# Antibody swaps against a parvulin-like PPIase

The target is a bacterial parvulin-like PPIase: MPQAEARHILVEDETLCAELKSKIQNGEDFSEVAKTHSICPSSQQGGDLGKFGPGQMVQEFDSVVFSTDLNEVQGPIKTQFGYHLIEVTSRTD

The starting antibody Fv, numbered sequentially along each chain: VH: QVQLVQSGAEVKKPGASVKVSCKASGYNLLDYLYHWVRQAPGQGLEWMGRIFAYKGVTKYAPRLQDRVTMTRDTSTSTVYMELSSLRSEDTAVYYCARDPILYGPSEFYWGQGTTVTVSS VL: DVVMTQSPLSLPVTLGQPASISCKSSQSLDDEDLLATLNWFQQRPGQSPRRLIYEYSKRESGVPDRFSGSGSGTDFTLKISRVEAEDVGVYYCMQDSADSATFGQGTRLEIK

Predicted starting complex, target first:
């Protein structure tokens, strides 16, 4: 059964989300940016969501996690909760 | 067991404020987002706003944003909605509802409702 | 704000017959990664609402399979394949987005 591990950052503002992506791409640590800026409870664990399978998350998030390259920051991705940066850290198939 | 229990009915005069509570038990309050929704007598549902319990981040319906405040108290596992400058049109049942955020299949759970009556 | 318009507002149905409720949004819900923002709620007489459908077509756990959701763009539908007495109540669609959420006006389902 496919499984993935991912981390994310959720913010309300698209412009801020894009700024944070740029900061991470320029060398800022994803985990520390998540702890500082993410409004999701996973912020306490650097954005870590642990392990999950397909269909356990909202559709836009699920689609990114099971289709994109590992260890590459994706986003801004819009959901009903705001704007996400998502990085898939492992995936089985 | 998962519970979301709201405070009791309130009767208020125009111009006053009301603060409705919504207490979580059986889970961590901070893992969820909470919506507030009201329903005037004989009318449909109206979304008032939401709060991410973890950092207290809020978003309010534009029509109400000047009068509504949503907060939480982590020590009592409770979220609050306060509506100020009450008018007779604010007479309604006020609901809180728990949103599992990213975990879409998980239960979207409603409190039992709180009746607020605004009359002279 | 996105306006959600339901039709019909009153829906009398014979027990055992199908029912169909329409919900139209003032803006397309397909144009971005917001496809999954449409929900359906049921409110039985004297009760709190409960969610039936999330992400426009997915049934919440414990919801009977006679309920189904479909749609795209601005047009969404809730169907009940065989109406039962316990289905009496008011049905609401809701669009939920990062900026706000809005409900339709509701559709009152009654047994005739």
């Amino acid at each position: 059964m496919p499984q993935a591990e991912a981390r994310h950052i959720l913010v309300e503002d698209e412009t801020l989300c894009a700024e944070l992506k740029s900061k991470i791409q320029n060398g800022e640590d994803f985990s520390e940016v998540a702890k500082t800026h993410s409004i999701c409870p996973s912020s306490q664990q650097g954005g870590d969501l642990g392990k999950f399978g397909p269909g356990q998350m909202v559709q836009e998030f699920d689609s990114v996690v099971f289709s994109t390259d590992l260890n590459e920051v994706q986003g801004p991705i819009k959901t009903q909760f705001g704007y996400h940066l998502i990085e898939v850290t492992s995936r089985t198939d | 067991q998962v519970q979301l229990v709201q405070s009791g009915a309130e009767v208020k005069k125009p111009g006053a404020s009301v603060k409705v509570s919504c207490k979580a038990s059986g889970y961590n309050l901070l893992d969820y987002l909470y919506h507030w929704v009201r329903q005037a007598p004989g009318q449909g549902l109206e979304w008032m706003g939401r709060i991410f319990a973890y950092k207290g981040v809020t978003k309010y319906a534009p029509r109400l944003q000047d009068r509504v405040t949503m907060t939480r108290d982590t020590s009592t596992s409770t979220v609050y909605m306060e509506l100020s400058s009450l008018r007779s049109e604010d007479t309604a049942v006020y609901y809180c509802a728990r949103d599992p955020i990213l975990y879409g299949p998980s239960e979207f759970y409603w409190g039992q409702g709180t009746t607020v009556t605004v009359s002279s | 704000d996105v306006v959600m318009t339901q039709s019909p507002l009153s829906l009398p149905v014979t027990l055992g017959q199908p029912a169909s409720i329409s919900c139209k949004s003032s803006q397309s819900l397909d144009d971005e990664d917001l496809l999954a923002t449409l929900n359906w709620f049921q409110q039985r007489p004297g009760q709190s609402p409960r969610r039936l459908i999330y992400e426009y077509s997915k049934r919440e756990s414990g919801v009977p399979d006679r309920f189904s959701g479909s749609g795209s763009g601005t047009d969404f539908t809730l169907k009940i394949s065989r109406v039962e007495a316990e289905d009496v109540g008011v049905y609401y669609c809701m669009q939920d987005s990062a900026d706000s959420a809005t409900f339709g006006q509701g559709t009152r389902l009654e047994i005739k």

All structures here are modelled, so every effect on binding is a prediction rather than a measurement.

## The heavy loops and the light-chain rim

Q: Heavy Ile101 packs against target Phe81, while heavy Thr58 only grazes target Glu12. What happens with Thr58 to Tyr and Ile101 to Ser together?

A: The pair is predicted to be very harmful, and the start remains the incumbent. No reliable bound structure emerges. Losing a hydrophobic partner for target Phe81 is a plausible cause, but the two swaps cannot be separated.

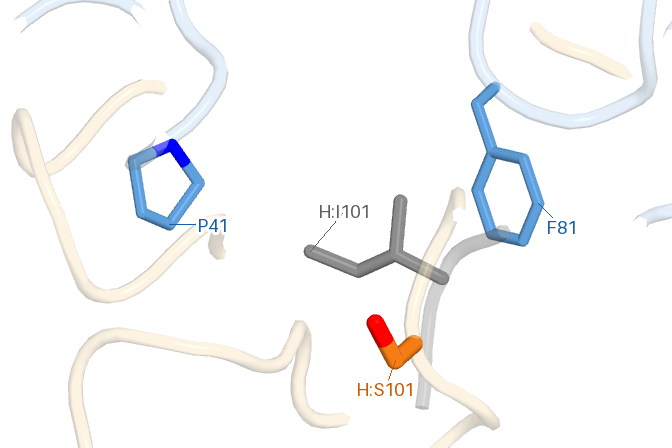
Heavy Ile101 to Ser near target Pro41 and Phe81, with the old side chain gray, the new one orange and target residues blue. The close-ups each come from a single predicted structure, whose polar contacts are dashed; only those that persist from model to model count as bonds in the text.

Q: Heavy Tyr103 lies against target Met57. How does Tyr103 to Arg fare?

A: The calculation favors it, and this mutant becomes the incumbent. Arginine keeps the Met57 contact, and heavy Leu102 gains one with target His84. Its long stem can probably stand in for the ring while offering a polar tip to nearby groups.

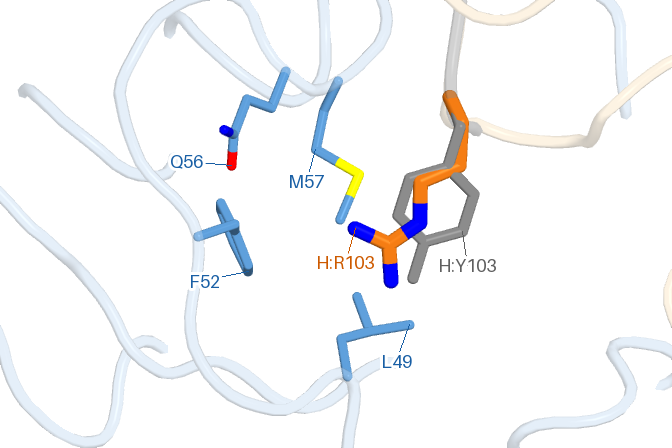
Heavy Tyr103 to Arg, with target Leu49, Phe52, Gln56 and Met57.

Q: Heavy Asp31 brushes target Pro41, and light Asp96 rests on target Gln80. What follows from heavy Asp31 to Glu plus light Asp96 to Ser?

A: This mutant is computed to be strongly unfavorable. Light Ser96 hydrogen-bonds to target Gln80 and heavy Arg50 gains a salt bridge to target Glu12, while heavy Tyr54 loses target Cys40. These shifts do not readily explain so large a setback.

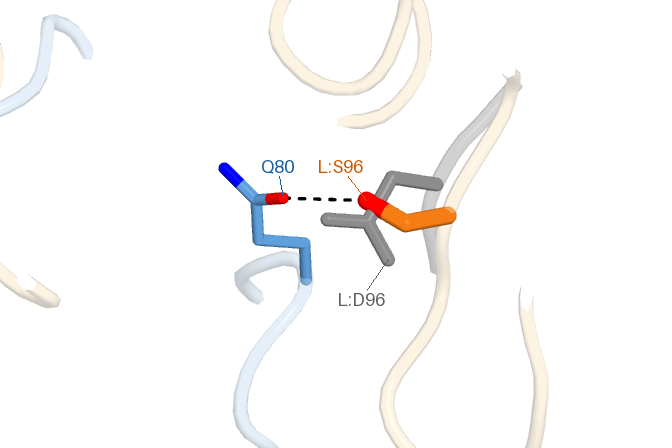
Light Asp96 to Ser beside target Gln80.

Q: Heavy Pro105 sits against target Gln56. What does Pro105 to Leu do?

A: It is disfavored by the calculation. Leucine still meets Gln56, and heavy Gly104 even gains a backbone hydrogen bond to that residue. Proline's rigidity may help hold CDR-H3 in shape.

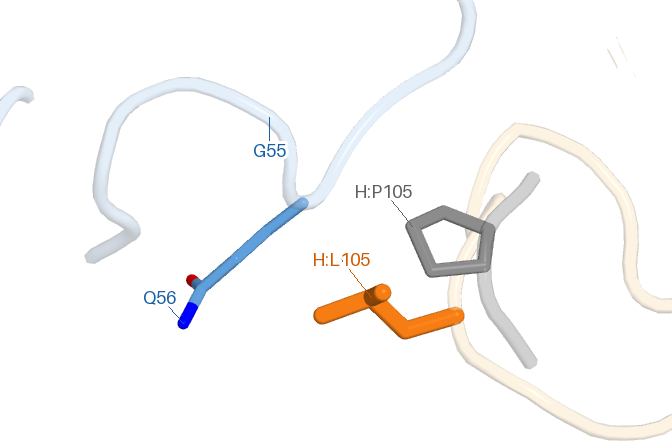
Heavy Pro105 to Leu, with target Gly55 and Gln56.

Q: Light Leu34, in CDR-L1, has no lasting contact with the target. Does Leu34 to Tyr matter?

A: The swap is predicted to be harmless but no help, so it is not kept. Tyrosine skims target Lys78, and light Leu35 settles against target Glu60 and Lys78. These rim contacts apparently add little.

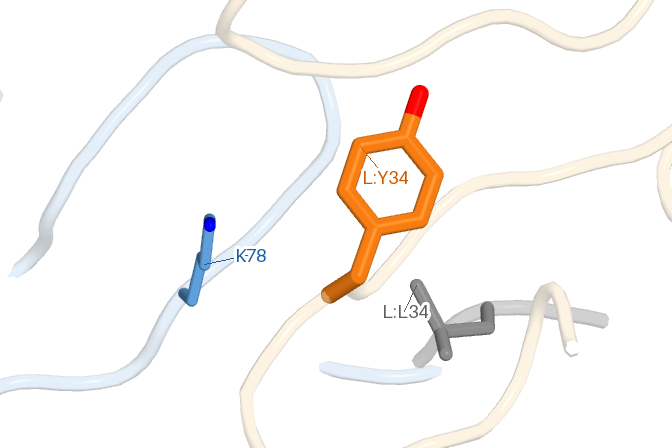
Light Leu34 to Tyr near target Lys78, with the old binder overlaid on the new pose.

## CDR-H3 and the hydrophobic patches

Q: Heavy Gly104 makes only glancing contact with target Gln56, Met57 and Val58. What comes of Gly104 to Leu?

A: It is predicted to be helpful and joins heavy Arg103 in the incumbent. Leucine packs against all three residues and forms a backbone hydrogen bond with Gln56. Heavy Leu102 gains target Met57 but leaves His84 and Phe81, and heavy Asp99 also leaves Phe81. Filling the space beside glycine likely outweighs those losses.

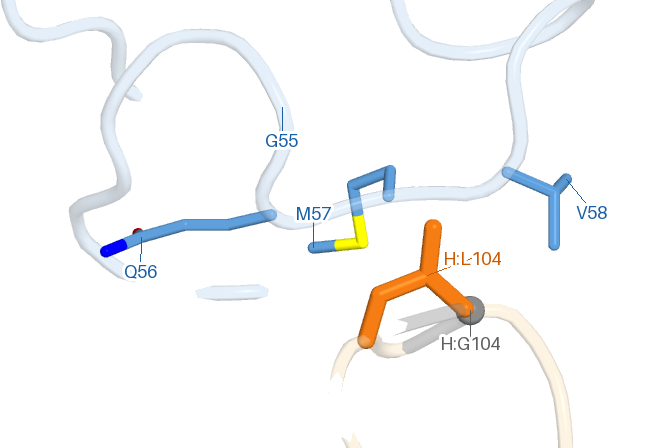
Heavy Gly104 to Leu along target Gly55, Gln56, Met57 and Val58.

Q: Heavy Ile101 leans on target Phe81, and light Ser97 just reaches target Gln80. How about Ile101 to Trp with Ser97 to Asn?

A: The combination is computed to be unfavorable. Tryptophan spreads over target Leu10, Cys40, Pro41 and Phe81, while asparagine stays marginal. The larger ring may fit awkwardly despite its reach, although the light-chain swap could also be responsible.

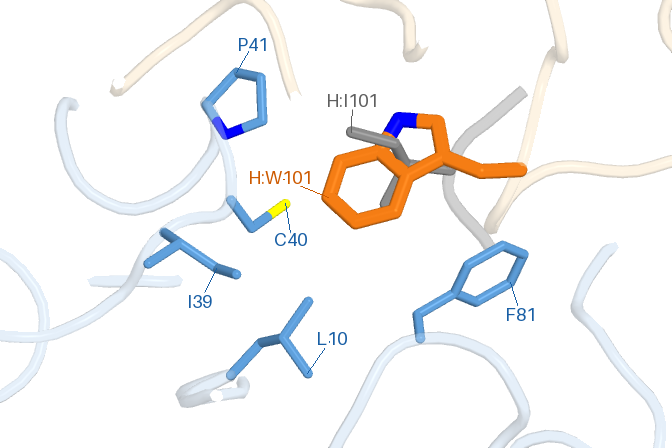
Heavy Ile101 to Trp among target Leu10, Ile39, Cys40, Pro41 and Phe81.

Q: Heavy Leu102 nestles among target Leu49, Met57 and Phe61, its backbone hydrogen-bonded to that of Val58. What is the effect of Leu102 to Trp?

A: The calculation strongly disfavors it. Tryptophan keeps the backbone bond and Met57 but trades target Leu49 and Phe61 for Cys40 and Val58. Heavy Arg103 also loses target Met57. The ring seems too bulky for the hollow that leucine occupies.

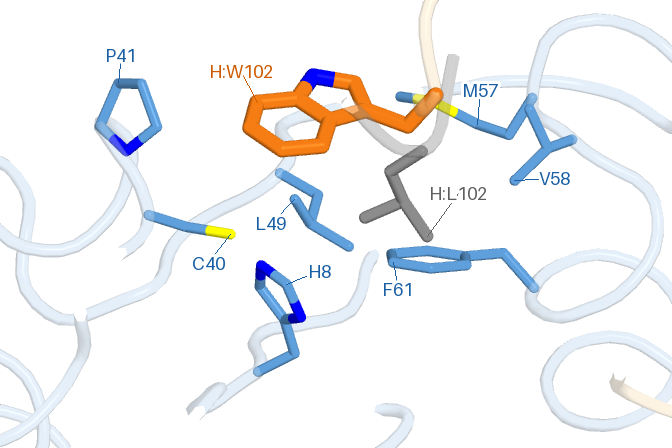
Heavy Leu102 to Trp, with target residues including Cys40, Leu49, Met57, Val58 and Phe61.

## CDR-H2 and the polar edges

Q: Heavy Phe52 covers target Leu10, Ile39 and Phe81. How does this patch respond to Phe52 to Trp?

A: The swap is predicted to be very harmful. Tryptophan keeps those partners and adds target Pro41. Among other rearrangements, however, heavy Tyr54 loses target Cys40 and Ser43, and heavy Leu102 loses target Leu49. The extra bulk probably unseats other parts of the interface.

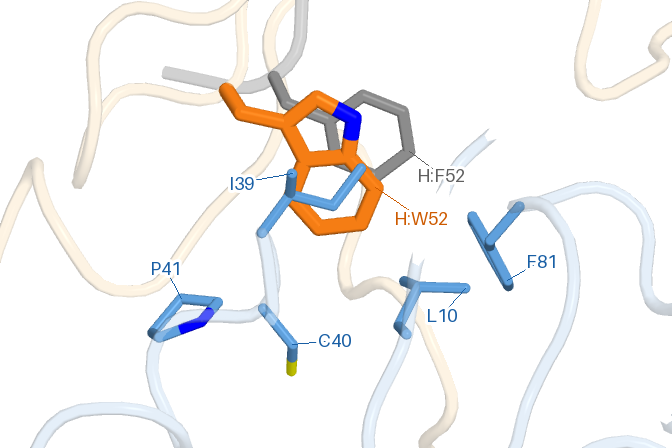
Heavy Phe52 to Trp beside target Leu10, Ile39, Cys40, Pro41 and Phe81.

Q: Heavy Lys55 hydrogen-bonds to the backbone of target Ser38. In the incumbent, heavy Arg103 bonds to the backbone of target Leu49 as well as touching Met57. What if Lys55 to Arg accompanies Arg103 to Tyr?

A: The net effect is computed to be neutral, and the incumbent stands. Heavy Arg55 bonds to target Ser43 and the backbones of Lys35 and Ser38, and lies against Ile39. Heavy Tyr103 keeps only Met57. Since arginine was favored at heavy position 103 earlier, a gain at 55 may be offsetting a loss there.

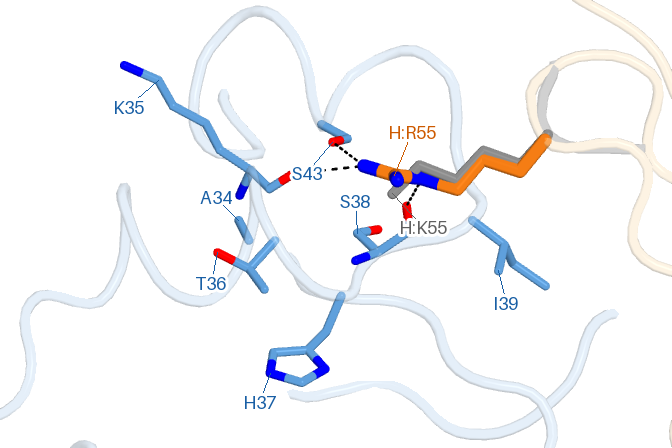
Heavy Lys55 to Arg, with the target stretch from Ala34 to Ile39 and Ser43.

Q: Light Thr37 presses against target Gln80. Where does Thr37 to Asp lead?

A: It is predicted to be harmless, with no gain to carry forward. Aspartate scarcely meets Gln80, while light Ala98 gains a backbone hydrogen bond to it. The threonine contact looks dispensable.

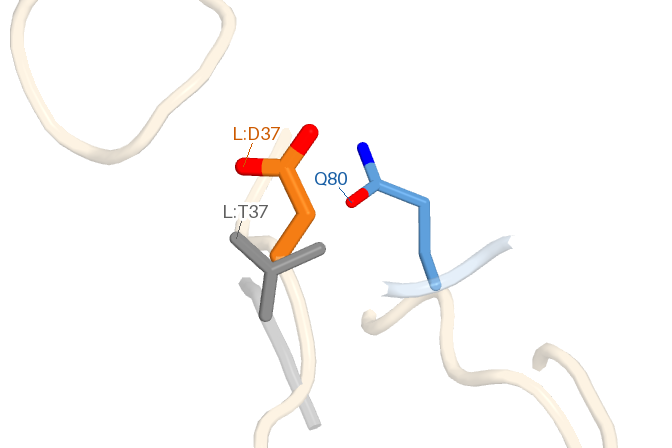
Light Thr37 to Asp next to target Gln80.

Q: Heavy Lys55 bonds to the target Ser38 backbone. Light Glu55 touches target Val58 and Gln59 and bonds to the latter's backbone. What do heavy Lys55 to Gln and light Glu55 to Tyr do together?

A: They are disfavored by the calculation. The old contacts persist, glutamine adds target Ile39, and tyrosine hydrogen-bonds to target Glu60, so the contacts offer no explanation. Each swap removes a charge, and either could matter.

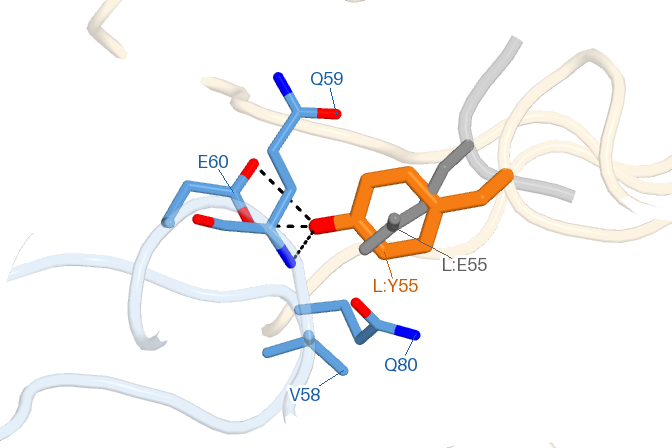
Light Glu55 to Tyr, with target Val58, Gln59, Glu60 and Gln80.

Q: Heavy Lys59 forms a salt bridge with target Glu12. What results from Lys59 to Tyr?

A: The calculation neither favors nor disfavors it, and lysine stays. Tyrosine finds no stable partner, while the backbone bond between light Ala98 and target Gln80 appears again. The bridge may be worth little because water competes for both charges.

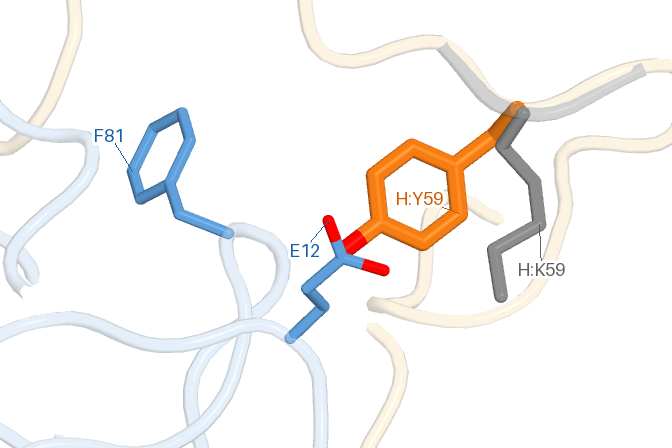
Heavy Lys59 to Tyr, with target Glu12 and Phe81.

## Around the target loop from Lys78 to Phe81

Q: Light Asp96 rests on target Gln80. How does Asp96 to Asn fare on its own?

A: This swap is computed to be neutral and is left behind. Asparagine only brushes Gln80, and light Ala98 again bonds to that backbone. The charge seems unnecessary, so the earlier setback with light Ser96 may reflect serine's smaller size or the accompanying heavy Glu31.

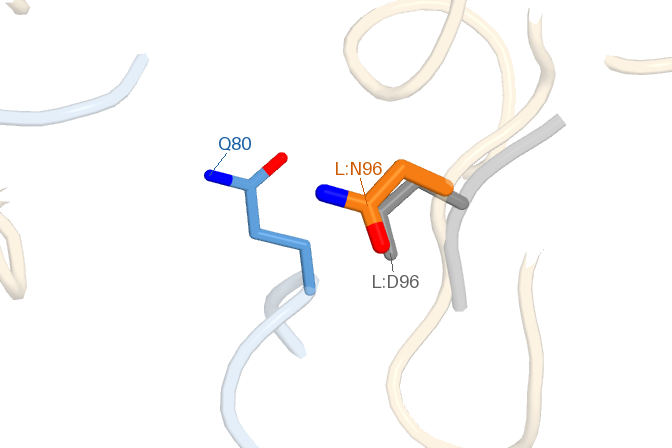
Light Asp96 to Asn near target Gln80.

Q: Light Glu32 forms a salt bridge with target Lys78 in the starting design but has no persistent contact in the incumbent. What about Glu32 to Ser?

A: It is predicted to be harmless, without displacing the incumbent. Serine also stays clear of the target, which suggests that this side chain contributes little in the present pose.

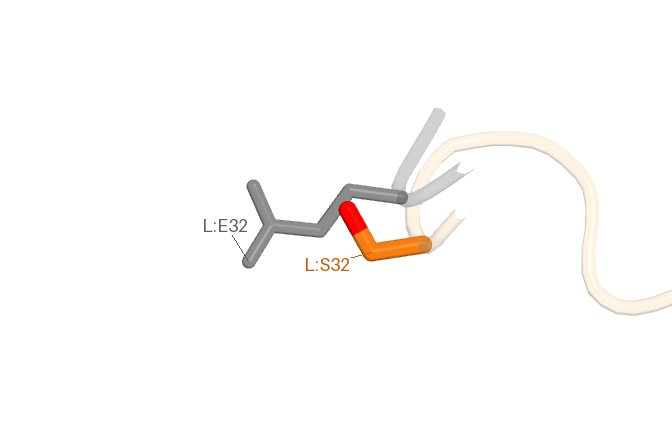
Light Glu32 to Ser, with no target residue near enough to draw.

Q: Heavy Pro100 grazes target Phe81, and light Leu34 now grazes target Lys78. What happens with Pro100 to Glu plus Leu34 to Asp?

A: The pair is computed to be favorable, and both swaps enter the incumbent. Each new side chain still makes only faint contact. Elsewhere, heavy Lys55 bonds to the target Lys35 backbone, light Leu35 meets target Glu60 and light Ala98 bonds to target Gln80, while light Glu55 loses its packing against target Gln59. Attraction between aspartate and Lys78, or a subtle resettling of the loops, could be responsible, but neither swap can be credited alone.

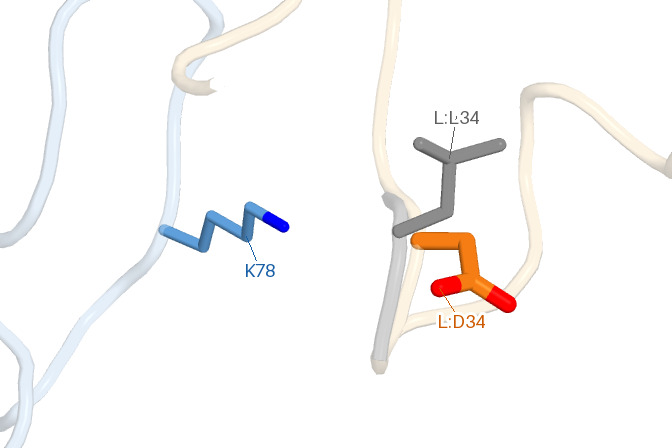
Light Leu34 to Asp beside target Lys78.

Q: Light Asp33 hydrogen-bonds through its backbone to target Lys78, and light Leu35 lies across target Glu60 and Lys78. What do Asp33 to Tyr and Leu35 to Tyr bring?

A: The mutant is computed to be neutral, so the incumbent is unchanged. The backbone bond survives, light Tyr35 extends to target Thr79, and light Glu55 and Ala98 gain packing against target Gln59 and Lys78, respectively. Heavy Ile101 loses target Phe81, however, which may cancel the gains at the rim.

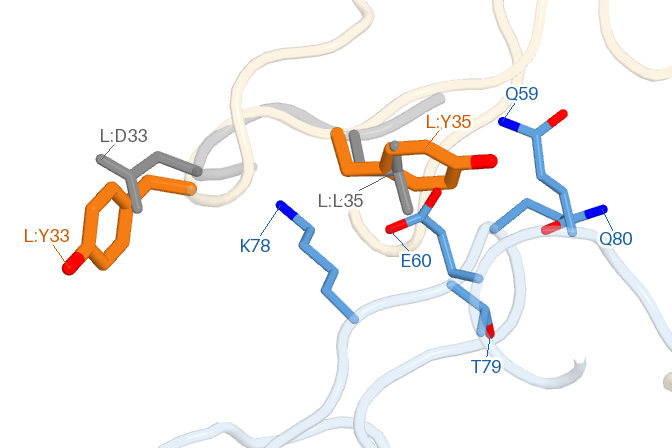
Light Asp33 to Tyr and Leu35 to Tyr, with target Gln59, Glu60, Lys78, Thr79 and Gln80.

## The whole interface

The best design carries heavy Pro100 to Glu, Tyr103 to Arg and Gly104 to Leu, together with light Leu34 to Asp. The calculation strongly favors it over the start, and its interface is modelled with confidence.

Its sequence: VH: QVQLVQSGAEVKKPGASVKVSCKASGYNLLDYLYHWVRQAPGQGLEWMGRIFAYKGVTKYAPRLQDRVTMTRDTSTSTVYMELSSLRSEDTAVYYCARDEILRLPSEFYWGQGTTVTVSS VL: DVVMTQSPLSLPVTLGQPASISCKSSQSLDDEDDLATLNWFQQRPGQSPRRLIYEYSKRESGVPDRFSGSGSGTDFTLKISRVEAEDVGVYYCMQDSADSATFGQGTRLEIK

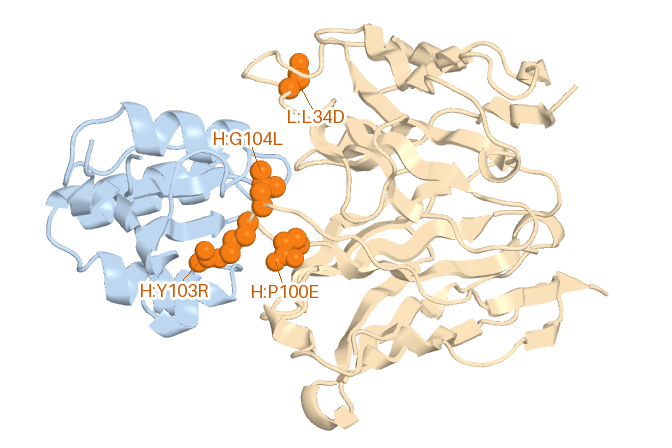
The final complex, with the target pale blue, the binder pale orange and side chains that differ from the start as orange spheres.

The predictions favor a CDR-H3 that lies along target Gln56 to Val58 and hydrogen-bonds to its backbone. They prefer leucine at heavy 102, against target Leu49, Met57 and Phe61, and leucine over glycine at heavy 104. Heavy 103 does well as an arginine reaching target Met57 and the Leu49 backbone, and heavy 105 does better as proline than as leucine.

Around target Phe81, they favor keeping the hydrophobic heavy Phe52 and probably Ile101, though the latter changes only in paired swaps. Nearby, the models place heavy Tyr54 over target Cys40 and Pro41, and a long basic side chain at heavy 55 against the target backbone around Ser38.

The edges appear more forgiving: light 32, 37 and 96 and heavy 59 each accept a replacement, and acids at heavy 100 and light 34 are favored as a pair. The predictions argue most clearly against tryptophan at heavy 52 or 102, where added bulk seems to disturb packing that already fits.